The target is a bacterial hydroxyacylglutathione hydrolase: MAHDLQLVPIPAFTDNYVWIVHDGRSALAVDPGDAQPVRRWLAERNVTLKAILITHHHADHTGGAVELAKETGATIFGPANEPLPRCDMPLHGDEVIDSPGDLPIAFTVIAVPGHTRGHIAYYGNGWLFCGDTLFSAGCGRLFEGTAEQLFASLERLKALPDDTAVCSAHEYTLKNLAFAECVEPDNDAIRDYRAWCESRRAANKPTLPSTIGREKAVNPFFRVERKTIGERLSEHFGTIATTPLERFRLLRAWRDRF

The starting nanobody, numbered sequentially along the chain rather than by an antibody scheme: QVQLQESGGGLVQAGDSLRLSCAASGRTISEYVMGWFRQAPGKEREFVAASGKYTIYADSVKGRFTISRNNAKNTVYLQMNSLKPEDTAVYYCVARELNDAGSGYPPYPELYWGQGTQVTVSS

A model of the two together, with the target as the first chain:
């Protein structure tokens, strides 16, 4: 029987999380943009870093990876189609990774282009490490991909089981909920979730992980097929958007200006 | 720099096995993550298997295909068992250099591809 796996968010920079999966002896780290907080966490708990999982190339997700790998011997997994500073095992988006870091977990790799060209996500043990593609109550900006790509990527993630933990890389929940309330002012789930998130942040605690089920209730980018969102978009833009993709495109444009 | 030549493709019946070979020249395969991709007619090229610090497989072939190396022969193999009609494709050997870049971000990575070998599985 495998030892219990634990999931820990380590704050880095202003609002990043480095996600740690560990069994008390070995660990993997997701998107370690800063080596220092990860190194400190590992030393305090006498845990050995064995693997690093990278979702995309942005510096706040990659900046500590080489340093940590050199110090620990950890294997760097990452997207094959991203300009990473180092990648030992390149991934394309349909692989299964067995026992990374000698942890008893298998990850399905999911291609999720949009935010960046080669962005990937890791799904295993009911946990989704989605980087900057999906946030609680929001989604990533389009830097390298198209709205069509990001929408399709989000629909792939939305299809995961409702109890899937959404381990996004940034603590953006309250900012995203302000927009979500603007889009759906009559959605009680958004109001209730915002109150809970405010309580969490006042206590200096994460709002993450979220779940796919929660995101279906509060995330406007998962809710583009709702009639009320279509009506709100028409009011805001003075135009009619009838397809989910058109609504997604307008919603992303609105959030960018919000 | 590295040159790759695939062999071992052909026409087989469903349930049969085939072994593909990829002979490398110019550089040693120990310097690379070696892998296999395939492309069926009308479909995008898809990942099959890779051999590096870990061995990884696409979900569709796991348990049926095995990637292996023979460093003395500078050759990578793909043993394909229990073949299905949906395995019909051109199979490509691929090499990627082990990247240990310092500071800064390199350009998007380049792969070295073989010319491909056709595998056809009839029902």
């Amino acid at each position: 029987m495998a030892h219990d796996l634990q999931l820990v968010p380590i704050p880095a920079f202003t609002d990043n999380y480095v996600w740690i999966v560990h069994d008390g002896r070995s660990a993997l780290a997701v998107d370690p943009g800063d080596a220092q907080p990860v190194r400190r966490w590992l030393a305090e708990r006498n845990v050995t870093l064995k693997a690093i999982l990278i979702t995309h190339h942005h510096a706040d997700h990659t900046g500590g990876a080489v340093e940590l790998a050199k110090e620990t011997g950890a294997t760097i997994f990452g997207p094959a189609n991203e300009p990473l500073p180092r990648c030992d095992m390149p991934l394309h988006g349909d692989e299964v990774i067995d026992s990374p870091g000698d942890l008893p977990i298998a990850f399905t790799v999911i291609a999720v282009p949009g935010h960046t060209r080669g962005h990937i996500a890791y799904y295993g043990n009911g946990w989704l490490f989605c980087g900057d593609t999906l946030f609680s109550a929001g989604c990533g900006r389009l830097f390298e991909g198209t709205a069509e790509q990001l929408f399709a990527s989000l629909e792939r993630l939305k299809a995961l089981p409702d109890d899937t933990a959404v381990c996004s890389a940034h603590e953006y929940t309250l900012k995203n909920l302000a927009f979500a309330e603007c889009v759906e002012p009559d959605n009680d789930a958004i109001r209730d979730y915002r109150a809970w998130c405010e309580s969490r942040r006042a206590a200096n605690k994460p709002t993450l992980p979220s779940t796919i089920g929660r995101e279906k209730a509060v995330n406007p980018f998962f809710r583009v097929e709702r009639k009320t969102i279509g009506e709100r978009l028409s009011e805001h833009f003075g135009t009619i958007a009838t397809t989910p993709l058109e609504r997604f495109r307008l919603l992303r444009a609105w959030r960018d200006r919000f | 720099q590295v040159q790759l030549q695939e062999s071992g493709g052909g026409l087989v019946q469903a349930g049969d096995s085939l072994r593909l070979s990829c002979a490398a020249s110019g550089r040693t395969i120990s310097e690379y993550v070696m892998g296999w991709f395939r492309q069926a007619p009308g479909k995008e090229r898809e990942f099959v298997a890779a051999s590096g610090k870990y061995t990884i497989y696409a979900d569709s072939v796991k348990g049926r295909f095995t990637i292996s190396r023979n460093n003395a022969k500078n050759t990578v193999y793909l043993q394909m068992n229990s073949l299905k009609p949906e395995d019909t494709a051109v199979y490509y050997c691929v090499a990627r250099e082990l990247n240990d870049a310092g500071s800064g971000y390199p350009p998007y990575p380049e792969l070295y591809w073989g010319q491909g070998t056709q595998v056809t599985v009839s029902s």

All structures and binding effects here were computed, not measured.

The first design carried N99P in CDR3 and was predicted to attach to the target more firmly than the starting nanobody. The asparagine had only grazed the target loop of L84, P85, R86 and C87, whereas the proline settled against R86. Next door, binder L98 picked up a contact with target D88, although binder Y105 left target A59 and binder Y108 left target R117. Proline restricts the backbone, so it may have held this part of CDR3 in a shape that suited the target loop. This design became the parent, meaning the best so far and the base for further swaps.

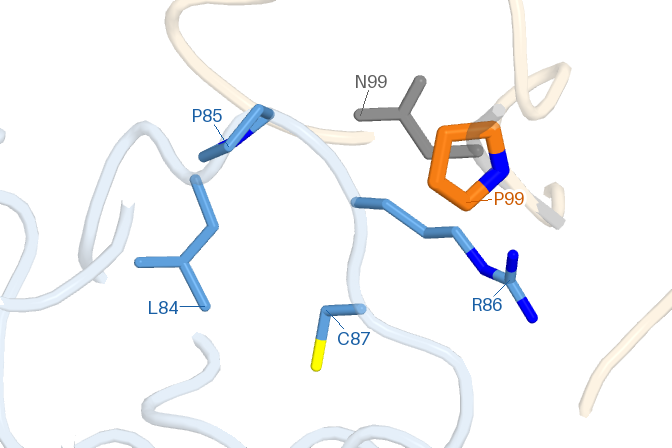
N99P beside target L84, P85, R86 and C87, with the old side chain in gray, the new one in orange and the target's residues in blue. Each close-up shows one of several predicted models, with close polar atoms joined by dashes; the text goes by what most predictions agree on, which may be fewer bonds.

The Y108H mutant, also in CDR3, honestly looked like a big step backward in the prediction. In the parent, the tyrosine had rested against target N81. With histidine, the binder could not be placed reliably on the target, so there were no new contacts to inspect. A more polar ring may have suited this spot poorly, but that was only a guess. The parent kept Y108.

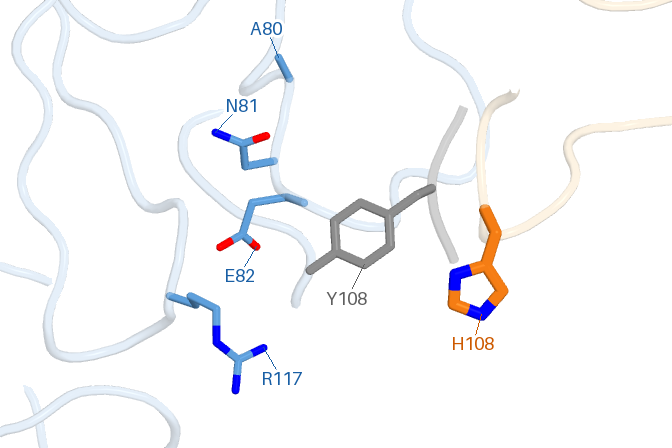
Y108H overlaid on the parent's pose, with target A80, N81, E82 and R117.

Compared with the parent, the binder carrying R96Y showed a large gain in predicted affinity. At this position near the start of CDR3, arginine had lain against target A80 and P90. Tyrosine kept P90 and reached target H92, both packing against it and forming a hydrogen bond. A rigid ring with a hydroxyl at its tip plausibly suited a proline and a histidine better than a flexible, charged chain did.

Other contacts shifted too. Binder A101 formed a backbone hydrogen bond with target P85, and binder P109 came against target A80 and P90, while binder K53 lost a hydrogen bond to target T75. Some of the benefit may therefore have come from a better seated CDR3. The parent was now N99P+R96Y.

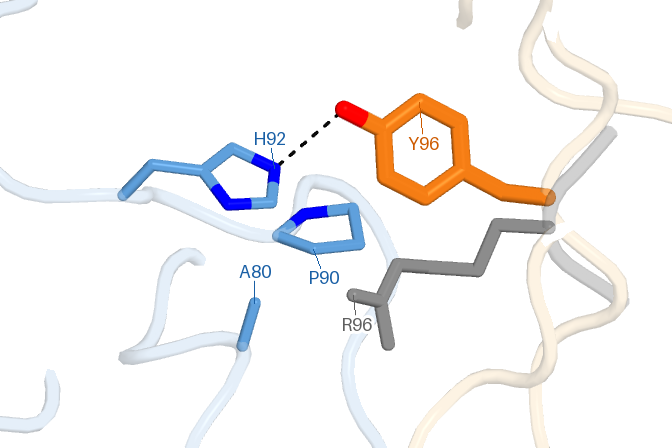
R96Y with target A80, P90 and H92.

With Y108P, the computed affinity roughly equalled the parent's. Proline covered the same target loop residues that tyrosine did in this parent, N81, E82 and P83. Binder V33 gained a contact with target P90, and binder K53 met target D88 in a salt bridge. Against that, binder A101 lost its backbone bond to target P85, and binder P109 came away from target A80 and P90. These changes may have cancelled out. In this background at least, position 108 did not seem to need an aromatic ring. The swap was not carried forward.

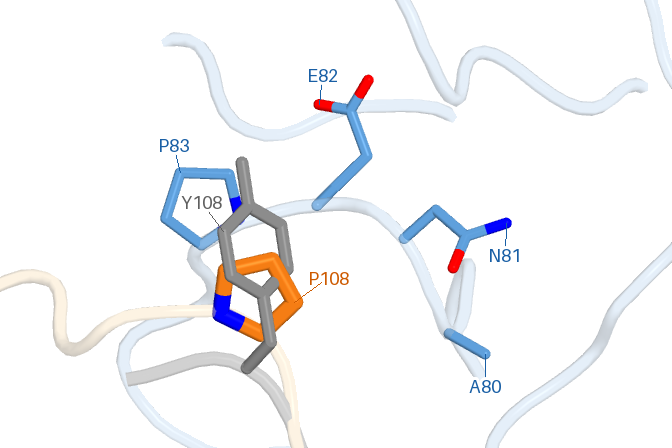
Y108P with target A80, N81, E82 and P83.

The expected effect of K53L, in CDR2, was weaker binding. The lysine had leaned on target T75 while sitting near target R86, another positive charge. Leucine removed that pairing of like charges, kept T75 and added a contact with target D88, so the contacts alone did not explain the loss. One possibility is that a purely hydrophobic side chain was a poor neighbor for a threonine hydroxyl and an aspartate carboxylate, both of which lysine can bond with. K53 stayed.

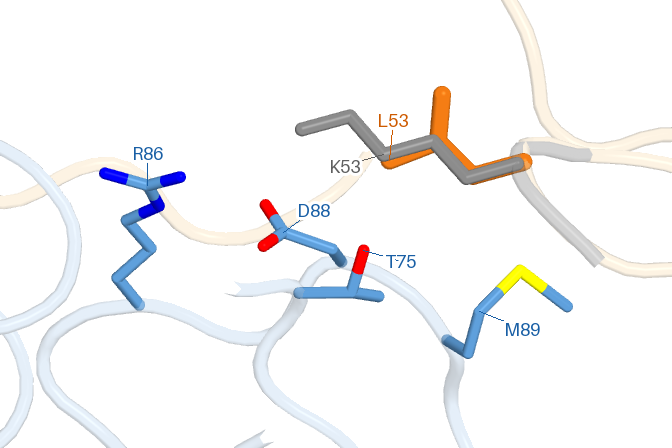
K53L with target T75, R86, D88 and M89.

Next came Y96N, and modelled binding deteriorated sharply versus the parent. The tyrosine had packed against target P90 and H92 and hydrogen bonded to the histidine, while the asparagine design gave no trustworthy arrangement of the complex. Asparagine can form hydrogen bonds too, but it probably lacked the reach and surface to span this patch. The parent was unchanged.

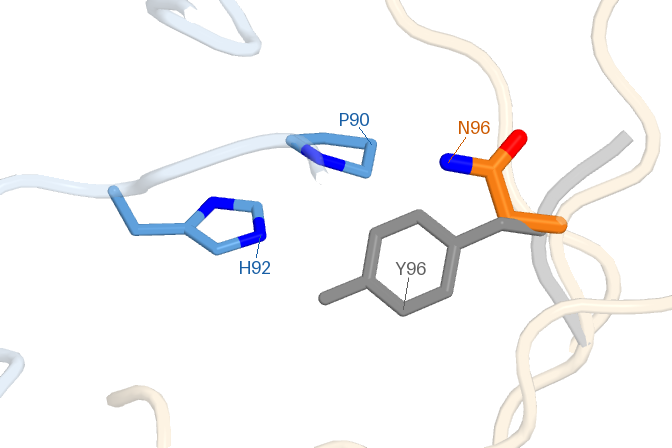
Y96N overlaid on the parent's pose, with target P90 and H92.

Carrying P107R in CDR3, the binder was predicted to hold the target more firmly. The proline had only brushed target L84, whereas the arginine formed a hydrogen bond with it, main chain to main chain. Proline has no amide hydrogen to donate and limits the backbone's angles, so the gain may have owed more to removing proline than to adding a charge. Binder V33, L98 and P99 also gained contacts with target P90, C87 and L84, respectively, while binder P109 lost its contact with target P90. The swap was kept, making the parent N99P+R96Y+P107R.

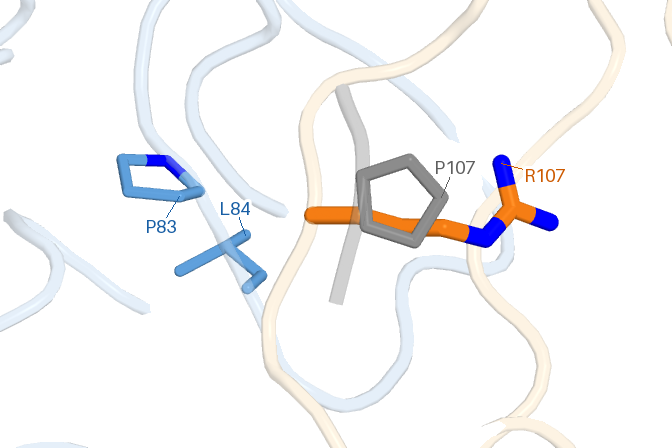
P107R with target P83 and L84.

The Y96L mutant looked like a major setback for predicted binding. In place of the tyrosine's fit against target P90 and H92, no dependable binding mode emerged. Leucine is hydrophobic and might in principle sit well on a proline, but it is shorter than tyrosine, lacks a flat face and offers the histidine no side-chain hydrogen bond. Hydrophobicity alone was apparently not enough, and the parent kept Y96.

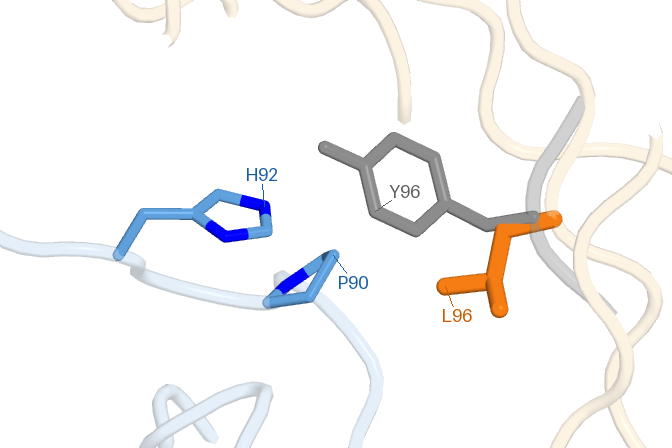
Y96L overlaid on the parent's pose, with target P90 and H92.

Relative to the parent, the design with Y108F showed essentially no change in computed affinity. Phenylalanine lay along target N81, E82 and P83 just as tyrosine had, which suggested that the hydroxyl contributed little there. A salt bridge also appeared between binder K53 and target D88, without any clear net benefit. The tyrosine was retained.

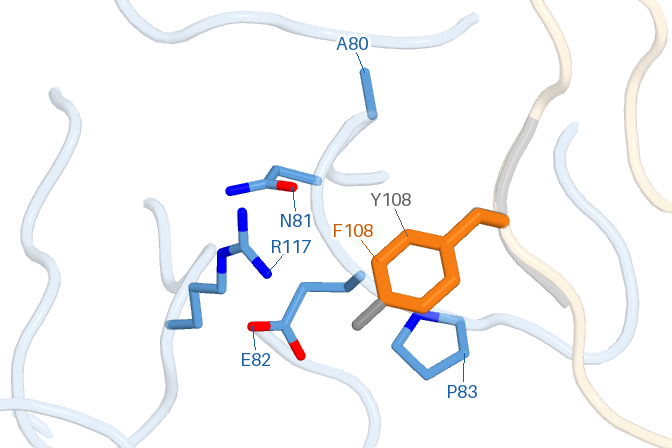
Y108F with target A80, N81, E82, P83 and R117.

The predicted affinity with D59G, in CDR2, about matched that of the parent. The aspartate had made a backbone hydrogen bond with target D94 and touched target V96, both in a strand. Glycine gave up the V96 contact but kept the hydrogen bond, which needs no side chain. The main chain therefore seemed to do the useful work at this position. The swap was not adopted.

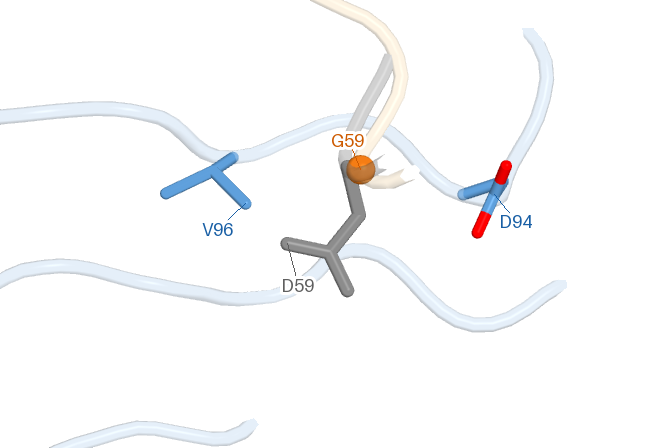
D59G with target D94 and V96.

The likely effect of A58H, one residue earlier in CDR2, was binding that was neither stronger nor weaker in the model. Alanine had been at the very edge of contact with target D94 and E95, and the larger histidine reached far enough to rest on D94. Covering a polar residue has a cost in displaced water, which may have offset the added packing. The parent kept A58.

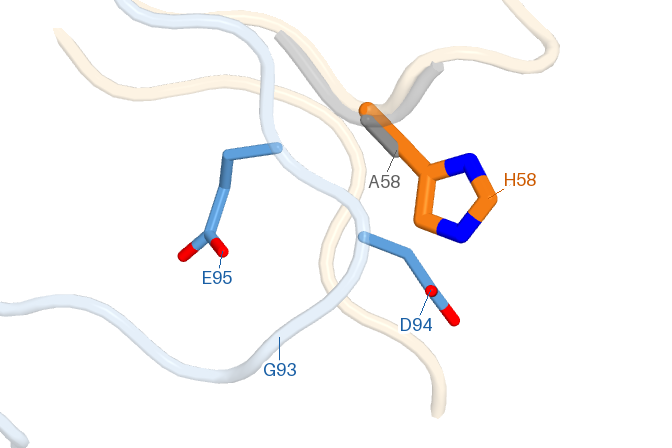
A58H with target G93, D94 and E95.

With P109A, back in CDR3, computed binding held steady versus the parent. Alanine sat against target A80 as the proline had. A small nonpolar side chain seemed sufficient for that contact, and the rigidity of the ring offered no evident advantage. P109 remained in place.

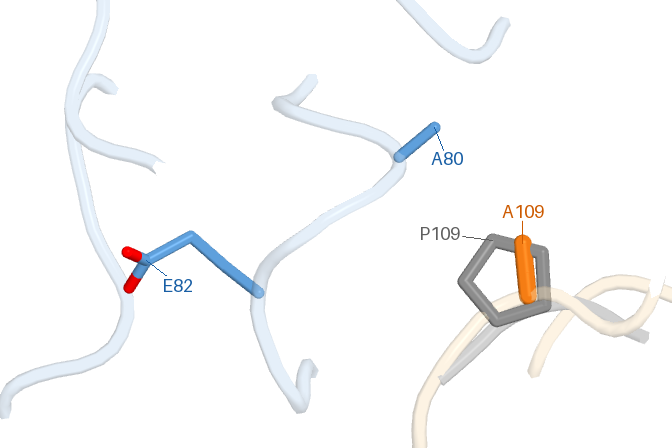
P109A with target A80 and E82.

Carrying R107K, the binder was expected to attach about as firmly as the parent. Lysine preserved arginine's backbone hydrogen bond with target L84. That fitted the idea that this position worked through its main chain and had no special need for a guanidinium group. Both residues are long and positive, though, so the comparison did not rule out a role for charge. The parent kept R107.

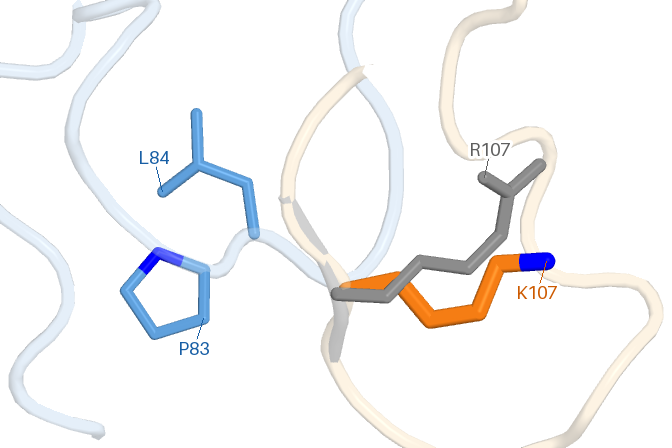
R107K with target P83 and L84.

Honestly, the Y57D mutant in CDR2 looked like a wash in the prediction. Trading a large aromatic residue for a small acidic one is chemically drastic, but the tyrosine had engaged target V96 through a hydrogen bond between the two backbones, and aspartate made the same bond. The side chain apparently had little to do with the interface. This swap was also left behind.

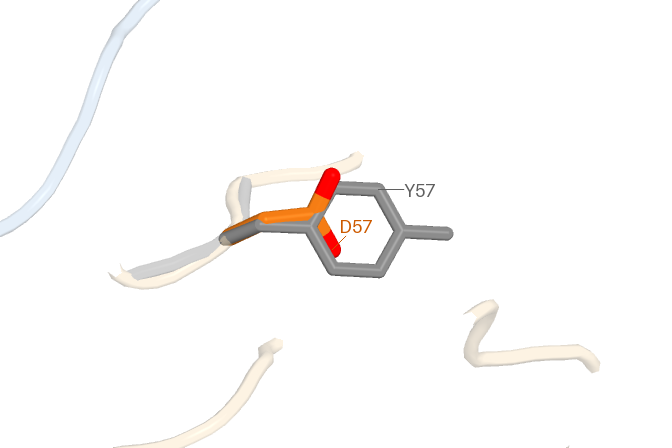
Y57D, with no target residue close enough to be drawn.

In comparison with the parent, the binder carrying Y96S showed a large loss of predicted affinity. Tyrosine had bridged target P90 and H92, and with serine the complex could not be modelled with any confidence. Serine has a hydroxyl as well, but holds it close to the backbone with no ring to pack. Together with the asparagine and leucine designs, this suggested that reach mattered here. The long arginine had at least supported a bound structure, and tyrosine combined reach with a flat surface and a hydrogen bond. Y96 stayed.

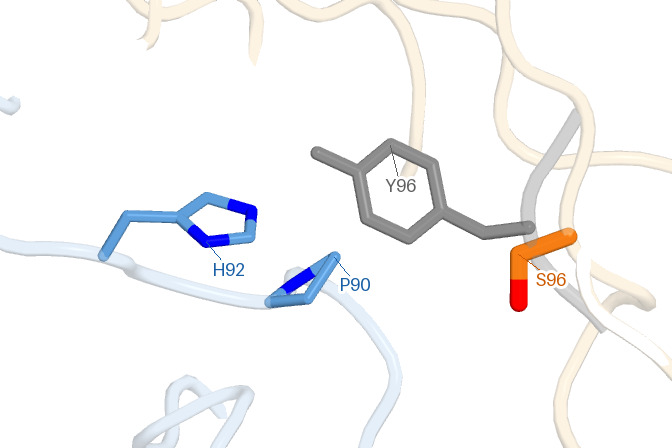
Y96S overlaid on the parent's pose, with target P90 and H92.

The best design overall was N99P+R96Y+P107R, which had a confidently modelled interface and was predicted to bind far better than the starting nanobody.

Its sequence: QVQLQESGGGLVQAGDSLRLSCAASGRTISEYVMGWFRQAPGKEREFVAASGKYTIYADSVKGRFTISRNNAKNTVYLQMNSLKPEDTAVYYCVAYELPDAGSGYPRYPELYWGQGTQVTVSS

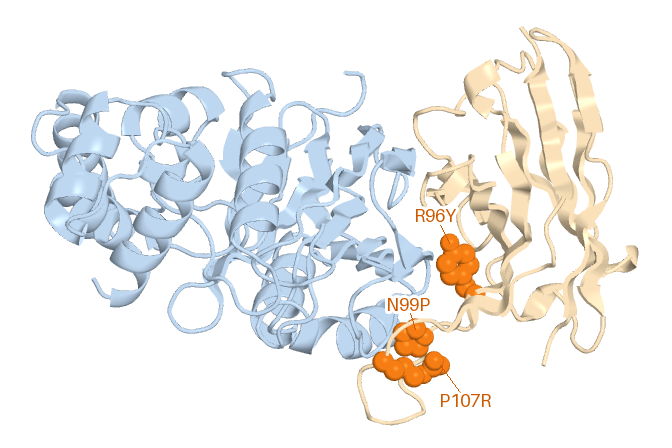
The whole final complex, with the target in pale blue, the binder in pale orange and the side chains of N99P+R96Y+P107R as orange spheres.

For this target, the predictions favored above all a tyrosine at binder position 96, against target P90 and H92, with binder V33, F37, F47 and L98 sharing that patch. Along the target loop from A80 to D88, they favored proline at binder 99 but arginine or lysine over proline at 107, where the backbone bonded to target L84. Binder 108 accepted tyrosine, phenylalanine or proline once Y96 was present, and 109 accepted proline or alanine.

In CDR2, binder 57 and 59 paired with the target strand through their backbones, and positions 57 to 59 tolerated the swaps tried without improving. Lysine was preferred at binder 53, where it hydrogen bonded to target T75 and the backbone of G73 in the final model. Binder Y54 and I56 covered target F77 and M89, and binder K62 formed a salt bridge with target D98, although none of these was tested by a swap. The changes the predictions argued against were leucine at 53, histidine at 108 (tried only before R96Y), and the shorter asparagine, leucine or serine at 96.